A glutamate sits midway along one strand of the target, an SHSP (small heat shock protein) domain-containing protein from Planctomycetia. Around it lies a site of further acidic residues mixed with serines, threonines and small nonpolar side chains. The binder is a 112-residue nanobody.

Target sequence: MNALLPHPFARQLDQFFDTLGGLSPQGLSRVARAAVPAVNVWQDTANVYVEAEVPGVPADSIEVSYENGTLTIEATIPEQVKEIKNATFLHRERVSGAVTRSLTINENIDRDQITAESHNGVLLVRLPKHTAAQPRKIAVAPAR

Starting nanobody: EVQLVESGGGLVQAGGSLRLSCVASGIDLGRHSQAWYRQPPGNERDWVATIMRKKTHYADSVKGRFTVSRDNAKNTLYLQMNSLEPEDTATYYCWDVKNQIWGQGTLVTVSS

A model of the two together, with the target as the first chain:
Amino acid sequence: MNALLPHPFARQLDQFFDTLGGLSPQGLSRVARAAVPAVNVWQDTANVYVEAEVPGVPADSIEVSYENGTLTIEATIPEQVKEIKNATFLHRERVSGAVTRSLTINENIDRDQITAESHNGVLLVRLPKHTAAQPRKIAVAPAR
Amino acid sequence: EVQLVESGGGLVQAGGSLRLSCVASGIDLGRHSQAWYRQPPGNERDWVATIMRKKTHYADSVKGRFTVSRDNAKNTLYLQMNSLEPEDTATYYCWDVKNQIWGQGTLVTVSS
């Protein structure tokens, strides 16, 4: 069993220490989150934007949350072959079911103003920045 | 440490029912989404059902027969499986979406 292949536990540790984009998908379960939605993150002066690829995912199958500086995108990807009778997978890289992506946002975000919309299989999350608190001038009252 | 432990698998006749349990420790299930997957013998792991904070979702092959639920007081995820078919034979796994953690699996065998 172990003469020709690495121990499964050792492979899982290697995946944990590498960046997820650098790990080989051949050593992981095809349901592993390493293939979870690709994202772009950018910002302007007013907002942080997160764009995630969610093709074929209905809006009611996506939940977006922001907590403790972390944006989390959860999605349930529907089955791709459910309406094809007598089909057998020959190769299967696209997952179905639950996927997630978590991102730490290094800006002060107005969480009450976060918006998310999905169009043509792309989720766009807009995270408006708070105006940084300005130093307050504290008036020094004269002694009585 | 986060752990998920499945139980409730076994041998059942076609048309029968089973309820699987997944007990969590180290996390609060009610704050996050969980899913059930299954791996038929000799096949890849397939998605079965997801319980999100607001909605549940099911694979078409189990819709109407299986129900996912969660008991937050017991920190336990359930899968009620009714009208079982031989094609439902698989090892069933629970999956915590946030922590990306699998349980060890519980075997369900449906005999005709």
């Amino acid at each position: 069993m172990n003469a020709l292949l690495p121990h499964p536990f050792a492979r899982q540790l290697d995946q944990f220490f590498d960046t997820l984009g650098g790990l080989s998908p051949q050593g992981l379960s095809r349901v592993a989150r390493a293939a979870v939605p690709a994202v772009n993150v950018w910002q302007d002066t007013a907002n942080v934007y997160v764009e995630a690829e969610v093709p074929g995912v209905p809006a009611d199958s996506i939940e977006v949350s922001y907590e403790n500086g972390t944006l989390t995108i959860e999605a349930t990807i529907p089955e791709q072959v459910k309406e094809i009778k007598n089909a057998t997978f020959l190769h299967r890289e696209r997952v179905s079911g639950a996927v997630t992506r978590s991102l730490t946002i290094n800006e002060n975000i107005d969480r009450d103003q976060i918006t998310a919309e999905s169009h043509n299989g792309v989720l766009l999350v807009r995270l408006p920045k708070h105006t940084a608190a300005q130093p307050r001038k504290i008036a020094v009252a004269p002694a009585r | 440490e986060v752990q998920l432990v499945e139980s409730g698998g076994g041998l059942v006749q076609a048309g029968g029912s089973l309820r699987l349990s997944c007990v969590a420790s180290g996390i609060d299930l009610g704050r996050h989404s969980q899913a059930w997957y299954r791996q038929p013998p000799g096949n890849e792991r397939d998605w079965v059902a997801t319980i999100m904070r607001k909605k549940t979702h099911y694979a078409d092959s189990v819709k109407g027969r299986f129900t996912v639920s969660r008991d937050n007081a017991k920190n336990t995820l359930y899968l009620q499986m009714n009208s079982l078919e031989p094609e439902d034979t698989a090892t069933y796994y629970c999956w915590d979406v946030k922590n990306q953690i699998w349980g060890q699996g519980t075997l369900v065998t449906v005999s005709s």

Every structure and outcome here is computed rather than measured, with effects judged from the modelled interface. Numbering runs sequentially along each chain and follows no antibody scheme.

That glutamate, the target's Glu74, initially meets the binder's Ser33 in CDR1, Met52 in CDR2 and Val97 in CDR3. Each candidate is built on and compared with the best design so far, called the template. Changes are always in the binder.

## Candidate 1: Ser33Phe/Arg53Glu/Lys55Arg

Ser33 hydrogen-bonds to target Glu74, the Arg53 backbone bonds to target Glu63, and Lys55 forms a salt bridge with target Asp60. With these changes in place, the binder is predicted to fall far short of the template. No reliable pose emerges. A bulky ring may crowd Glu74, and the new glutamate may repel Glu63.

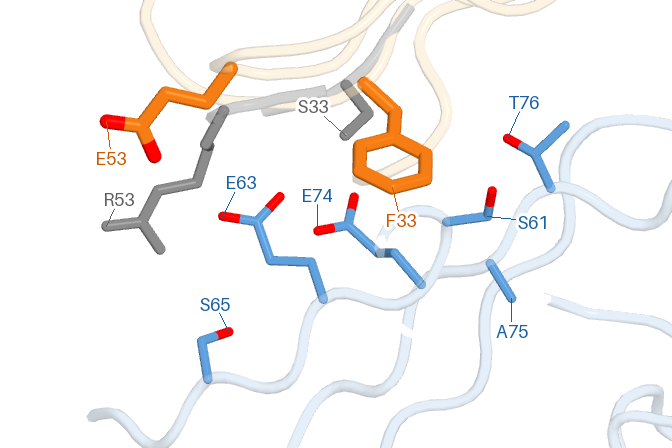
Ser33Phe and Arg53Glu, with old side chains gray, new ones orange, and target residues, including Glu63 and Glu74, blue. Each close-up shows one of several predicted models, with close polar atoms joined by dashes; the description keeps to bonds found in a majority of the models.

## Candidate 2: Ala35Gly/Lys55Arg/Val97Ile

Ala35 grazes target Ala98, Lys55 pairs with target Asp60, and Val97 rests against target Glu74 and Thr100. With this set, the modelled binder holds the target less firmly. The pose shifts: Arg55 keeps the salt bridge, Gly35 has no lasting contact, and Ile97 lies on target Ala98, Val99 and Thr100. Glycine may loosen its strand, or the larger isoleucine may displace the binder.

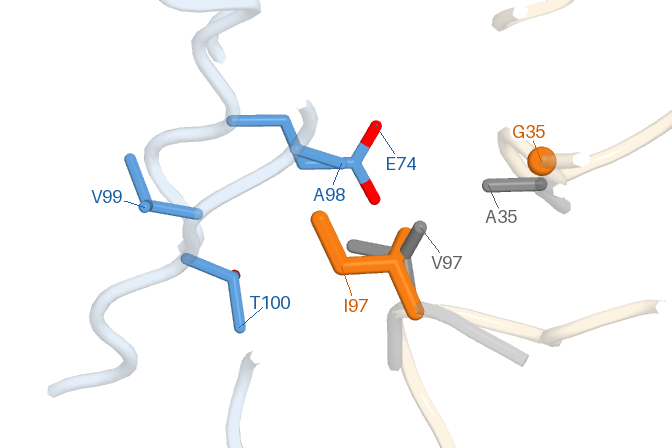
Val97Ile and Ala35Gly beside target Glu74, Ala98, Val99 and Thr100.

## Candidate 3: Ser33Lys/Met52Arg

Ser33 bonds to target Glu74, while Met52 lies across target Ser61, Glu63 and Glu74. On this prediction, the pair would make binding much weaker. The model cannot place the binder with confidence. Positive charges look natural beside glutamates, but fit probably matters more than charge here.

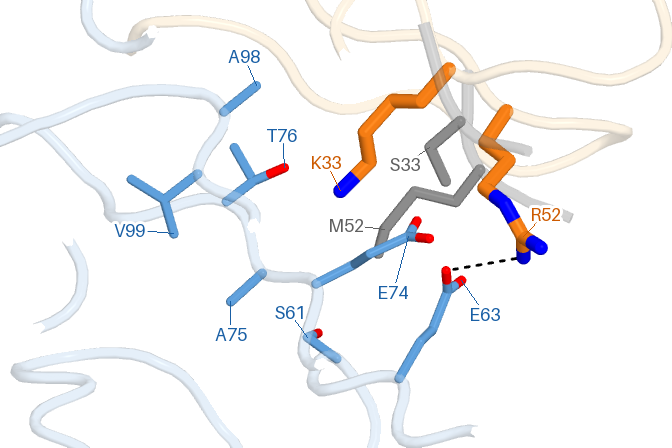
Met52Arg and Ser33Lys with target Ser61, Glu63 and Glu74.

## Candidate 4: Thr50Val/Arg53Ser

In CDR2, Thr50 only brushes target Thr76 and Ala98, and Arg53 holds target Glu63 through its backbone. With both changes, predicted binding improves, and this becomes the template.

Val50 now sits against Thr76 and Ala98. Ser53 keeps the backbone bond and adds a side-chain bond to Glu63, while binder Trp47 gains a hydrogen bond to target Ser96. Valine has threonine's shape with a methyl replacing the hydroxyl, which plausibly suits the methyl groups opposite, though either change could supply the gain.

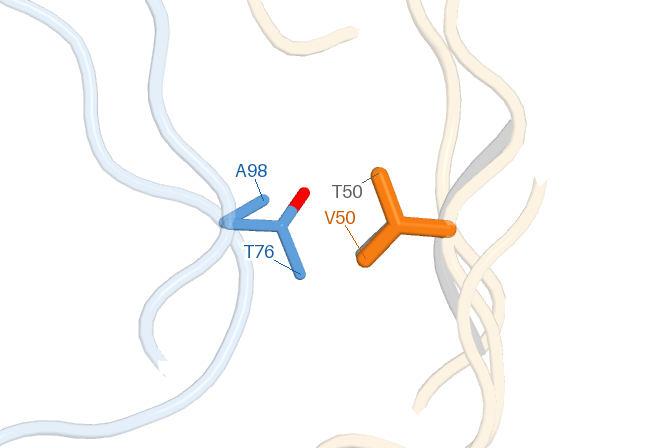
Thr50Val opposite target Thr76 and Ala98.

## Candidate 5: Ser33Ala/Ala35Ser/Met52Phe

Ser33 bonds to target Glu74, Ala35 skims target Ala98, and Met52 now reaches target Ala75 as well as its earlier partners. So altered, the binder greatly underperforms the template in the model. Its placement is uncertain. Alanine cannot make serine's side-chain bond, and a rigid ring may not follow the surface as methionine does.

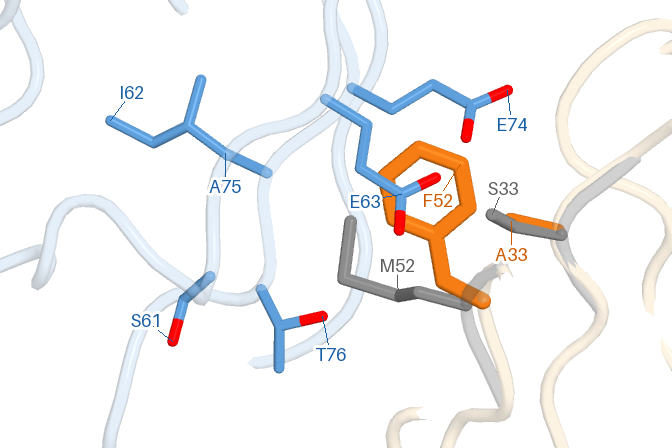
Met52Phe and Ser33Ala, overlaid on the template's pose, near target Glu63, Glu74 and Ala75.

## Candidate 6: Met52Arg/Ser53Asn/Lys55Tyr

Met52 spans target Glu63 and Glu74, Ser53 bonds to that same Glu63, and Lys55 pairs with target Asp60. The computed result is much weaker binding. No dependable pose is found. Tyrosine cannot keep the salt bridge, and arginine may disturb the packing that methionine provides.

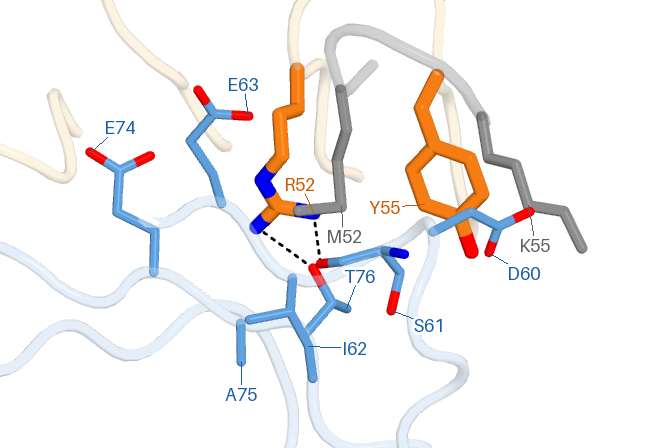
Met52Arg and Lys55Tyr with target Asp60, Glu63 and Glu74.

## Candidate 7: Val50Pro/Ser53His

Val50 rests on target Thr76 and Ala98, and Ser53 bonds to target Glu63. With these replaced, the modelled binder appears to trail the template badly. It has no trustworthy placement. Proline lacks a backbone NH and may distort the strand leading into the CDR2 turn, although histidine could also contribute.

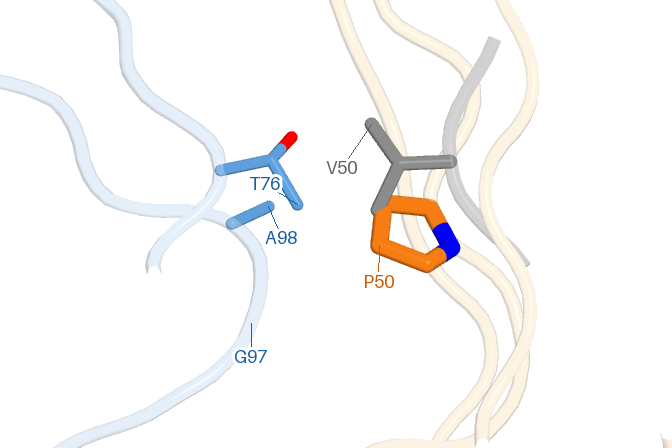
Val50Pro beside target Thr76, Gly97 and Ala98.

## Candidate 8: Leu29Phe/Val97Ser/Lys98Arg

Leu29 makes no consistent target contact, Val97 now leans on target Ala98 and Thr100, and Lys98 just reaches target Glu74. With these changes, the binder is expected to hold the target more firmly. All three enter the template.

Ser97 hydrogen-bonds to Glu74 and Thr100, and Arg98 forms a salt bridge with target Glu67. The binder's His32 and Ser33 backbone also gain bonds to Glu74. This richer polar network is the likely benefit. Phe29 stays off the target, so any effect it has is presumably indirect.

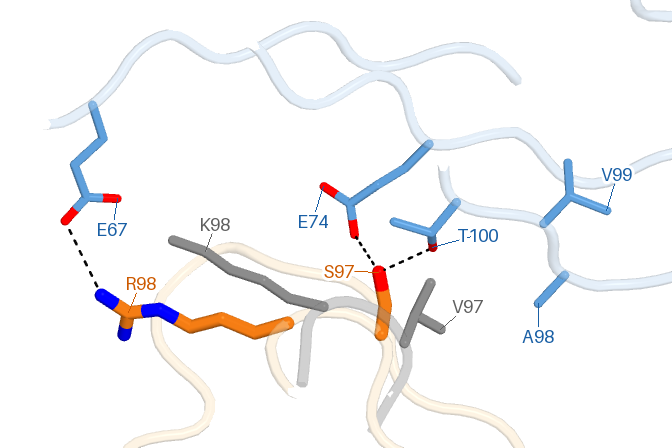
Val97Ser and Lys98Arg with target Glu67, Glu74 and Thr100.

## Candidate 9: Asp28Pro/His32Leu

In CDR1, Asp28 has no regular partner on the target, while His32 touches and hydrogen-bonds to target Glu74. On this prediction, the changes would leave binding about the same, so the template stays.

Pro28 remains off the interface, and Leu32 rests on target Thr72 and Glu74. Binder Arg98 loses its salt bridge, and binder Asp60 its packing against target Glu79. New nonpolar contact may offset what is lost.

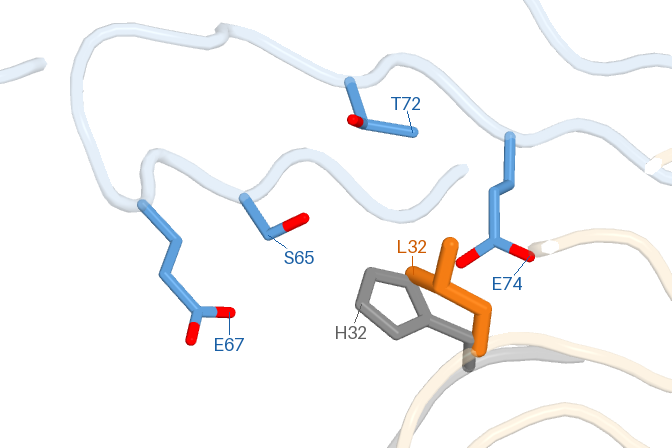
His32Leu near target Glu67, Thr72 and Glu74.

## Candidate 10: His32Phe/Met52Asn/Ser53Arg

His32 bonds to target Glu74 and Ser53 to target Glu63, while Met52 covers both glutamates plus target Ser61 and Ala75. With this trio, predicted binding weakens sharply.

Phe32 lies on target Thr72 and Glu74, and Arg53 rests against Glu63, keeping the backbone bond. Asn52 reaches only Glu63, and binder Ser97 loses its bond to target Thr100. The shorter, polar residue at 52 is the likeliest cause, since it gives up most of methionine's packing.

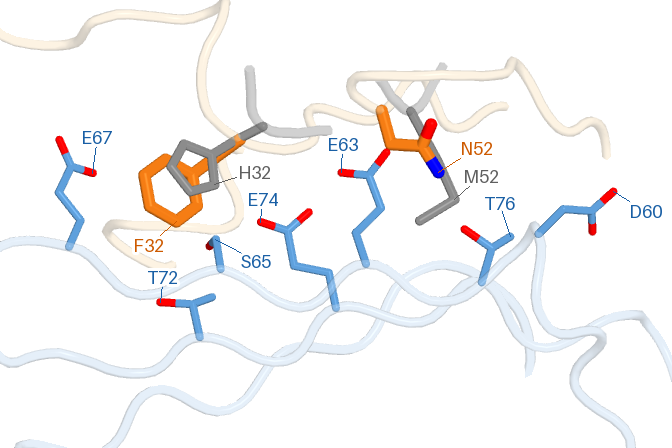
Met52Asn and His32Phe with target Glu63, Thr72 and Glu74.

## Candidate 11: Arg31Gly/Ala35Met

Arg31 has only glancing contact with target Glu63, as does Ala35 with target Ala98. With both changed, the binder is predicted to underperform the template by a wide margin. No clear pose results, and such faint contacts do not explain the loss. Methionine may lack room, or glycine may loosen CDR1.

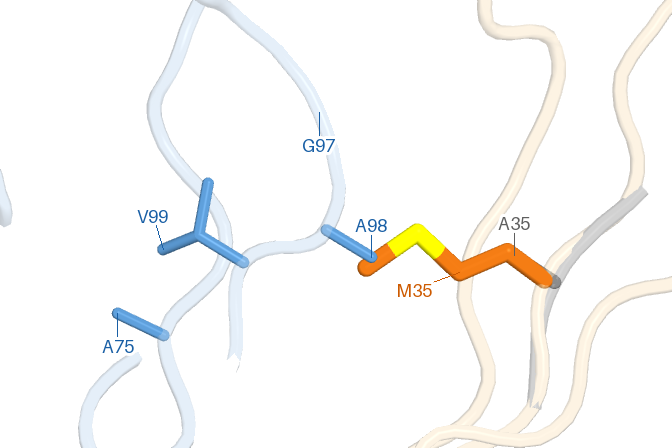
Ala35Met, laid onto the template's pose, near target Gly97, Ala98 and Val99.

## Candidate 12: Ser33Arg/Ser53His/Lys54Val

Ser33 bonds to target Glu74 through both backbone and side chain. Ser53 does likewise with target Glu63, which the Lys54 backbone also holds. The computation gives far weaker binding. The binder's position is unresolved, perhaps because large side chains cannot reproduce the serines' close approach to the glutamates.

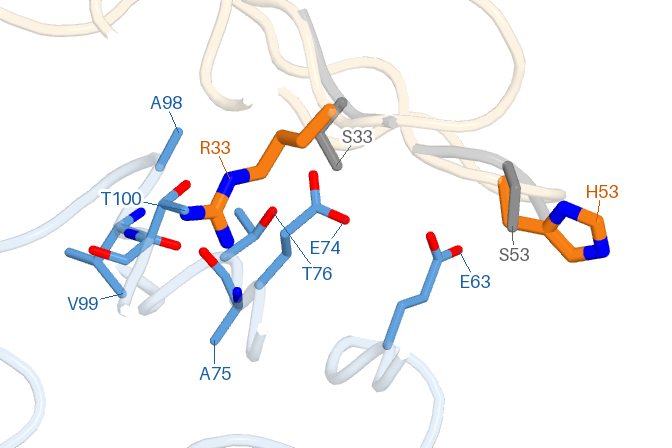
Ser33Arg and Ser53His, superimposed on the template's pose, with target Glu63 and Glu74.

## Candidate 13: Met52Tyr/Lys54Gln

Met52 nestles among target Ser61, Glu63, Glu74 and Ala75, and the Lys54 backbone bonds to Glu63. With this pair in place, the modelled binder appears far inferior to the template. It finds no convincing pose. Glutamine could keep a backbone bond, so suspicion falls on the ring at 52, though losing a positive charge near acidic residues may also matter.

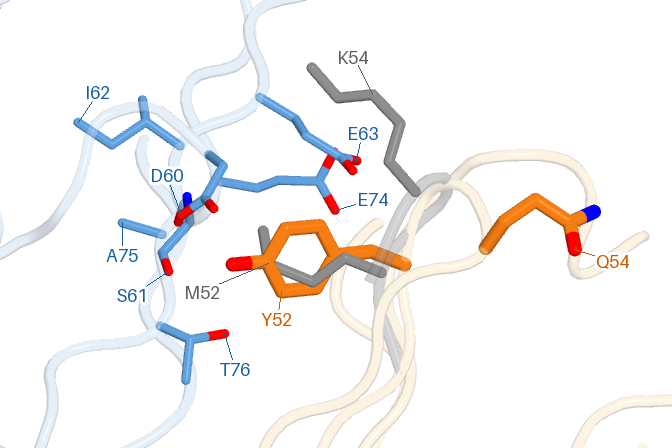
Met52Tyr and Lys54Gln, overlaid on the template's pose, near target Ser61, Glu63 and Glu74.

## Candidate 14: His32Tyr/Ser33Asn/Met52Arg

His32, Ser33 and Met52 all touch target Glu74, the first two through hydrogen bonds. With all three changed, the binder is expected to hold the target much less firmly. The model offers no secure placement, probably because so much of the fit around Glu74 changes at once.

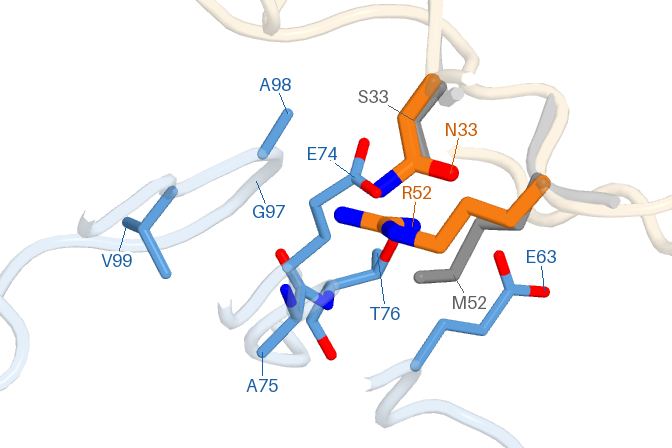
Met52Arg and Ser33Asn, laid onto the template's pose, with target Glu63, Glu74 and Ala75.

## Candidate 15: His32Phe/Ser53Arg/Ser97Pro

Each old side chain makes hydrogen bonds: His32 to target Glu74, Ser53 to target Glu63, and Ser97 to target Glu74 and Thr100. On this prediction, the changes would make binding stronger, and they pass into the template.

The pose shifts. Phe32 covers target Thr72 and Glu74, Pro97 lies along target Ala98, Val99 and Thr100, and Arg53 retains the backbone bond. In the binder's framework, Tyr37 and Asp46 gain hydrogen bonds to target Ser96, and Trp47 trades its Ser96 bond for one to the backbone of target Ile77. Binder Asp60 and Trp95 lose some packing.

Nonpolar contact and a reseated framework may outweigh the lost bonds. Candidate 10 shares His32Phe/Ser53Arg, so the gap between them comes from keeping Met52, adding Pro97, or both.

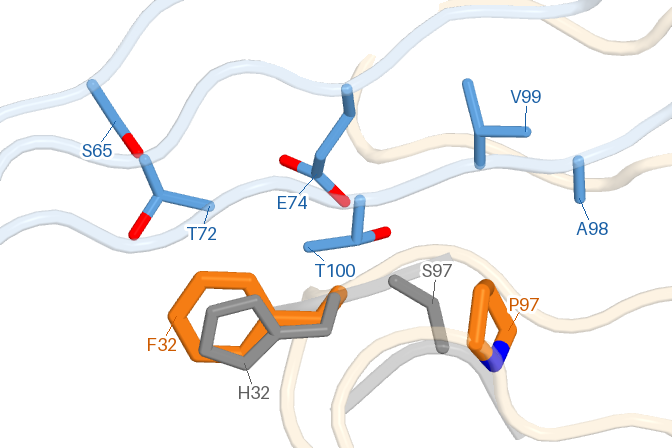
Ser97Pro and His32Phe, with the old binder laid onto the new pose, near target Thr72, Glu74, Ala98, Val99 and Thr100.

## Candidate 16: Ser33Leu/Val50Leu/Trp95Tyr

Ser33 bonds to target Glu74, Val50 meets target Thr76 and Ala98, and Trp95 bonds to that alanine's backbone. With these changes, modelled binding weakens greatly.

Leu33 touches Glu74 and Ala98 but keeps only the backbone bond, Leu50 extends to target Gly97, and Tyr95 scarcely reaches Ala98. Binder Tyr37 and Trp47 lose their newly gained bonds, and Trp47 leaves target Pro78. The larger leucines may prop the surfaces apart, compounding the lost hydrogen bonds.

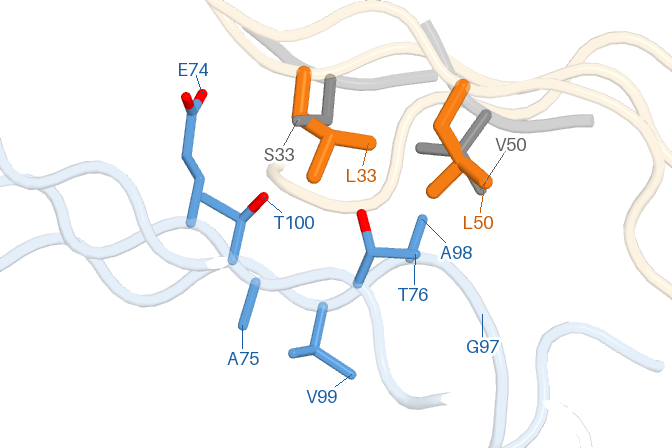
Ser33Leu and Val50Leu with target Glu74, Thr76, Gly97 and Ala98.

## Candidate 17: Ser33Tyr/Ala35Glu/Arg98Tyr

Ser33 holds target Glu74, Ala35 grazes target Ala98, and Arg98 now rests on target Thr100. With this set in place, the binder falls far below the template in the prediction. No pose is well supported. Tyrosine at 33 may be too large, and the other changes make the binder more negative against an acidic site.

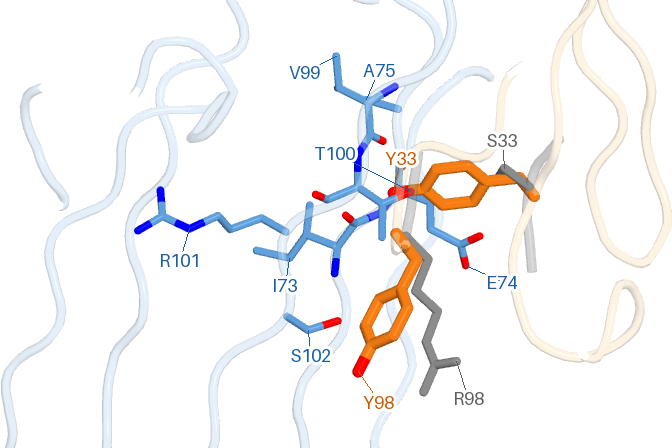
Ser33Tyr and Arg98Tyr, superimposed on the template's pose, near target Glu74 and Thr100.

## Candidate 18: His57Ser/Asn99Trp/Gln100Val

His57 lies against target Ser61 and Thr76, Asn99 has no persistent target contact, and Gln100 brushes target Ala34. The computed outcome is much weaker binding.

In a shifted pose, Ser57 bonds to Ser61 and still touches Thr76, Trp99 finds no stable partner, and Val100 skims target Phe16. Binder Lys55 gains bonds to the backbone of target Ala59 and Ile62. However, binder Phe32, Tyr37 and Trp47 lose contacts with target Thr72, Ser96 and Pro78, respectively. The shift seems to tighten CDR2 at the expense of the wider interface.

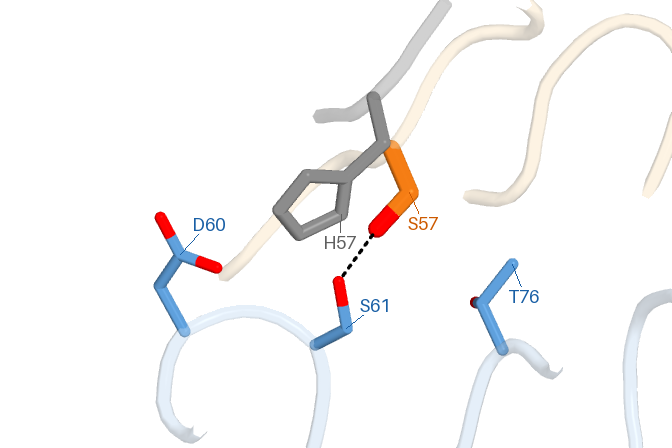
His57Ser beside target Asp60, Ser61 and Thr76.

## What the target wants

Candidate 15 is the best design overall, with a confidently modelled interface and far better predicted binding than the start. It carries Leu29Phe/His32Phe/Thr50Val/Val97Pro/Lys98Arg, with position 53 back at its original arginine.

Final nanobody: EVQLVESGGGLVQAGGSLRLSCVASGIDFGRFSQAWYRQPPGNERDWVAVIMRKKTHYADSVKGRFTVSRDNAKNTLYLQMNSLEPEDTATYYCWDPRNQIWGQGTLVTVSS

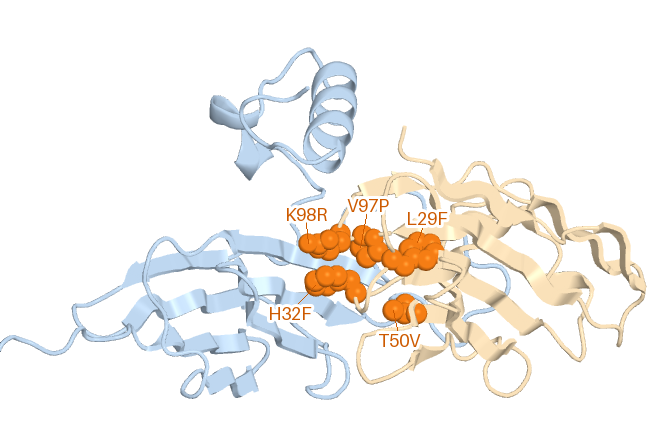
The final complex, with the target pale blue, the binder pale orange, and side chains that differ from the start as orange spheres.

Because changes come in groups, preferences at single positions are inferences. The predictions most consistently favor a small hydrogen-bonding serine at binder position 33, facing target Glu74, and a flexible, nonpolar methionine at 52, spanning target Ser61, Glu63, Glu74 and Ala75. Every candidate replacing either fares far worse.

Around that core, they favor compact packing from Val50 against target Thr76 and Ala98, and accept phenylalanine or leucine at 32 over target Thr72. At 97, small residues appear to suit, whether serine for bonding or proline for packing. The CDR2 backbone holds target Glu63, with either serine or arginine at 53, while Lys55 supplies a positive charge for target Asp60 and His57 covers target Ser61 and Thr76. The framework takes part too: aromatic Tyr37 and Trp47, along with CDR3's Trp95, bond to the target's backbone, and acidic Glu44 and Asp46 pair with target Arg92.

The predictions argue against bulk at binder positions 33 and 35, proline or leucine at 50, and rings, charges or short polar residues at 52. Although the site is acidic, they favor close fit and well-placed hydrogen bonds over added positive charge at its center.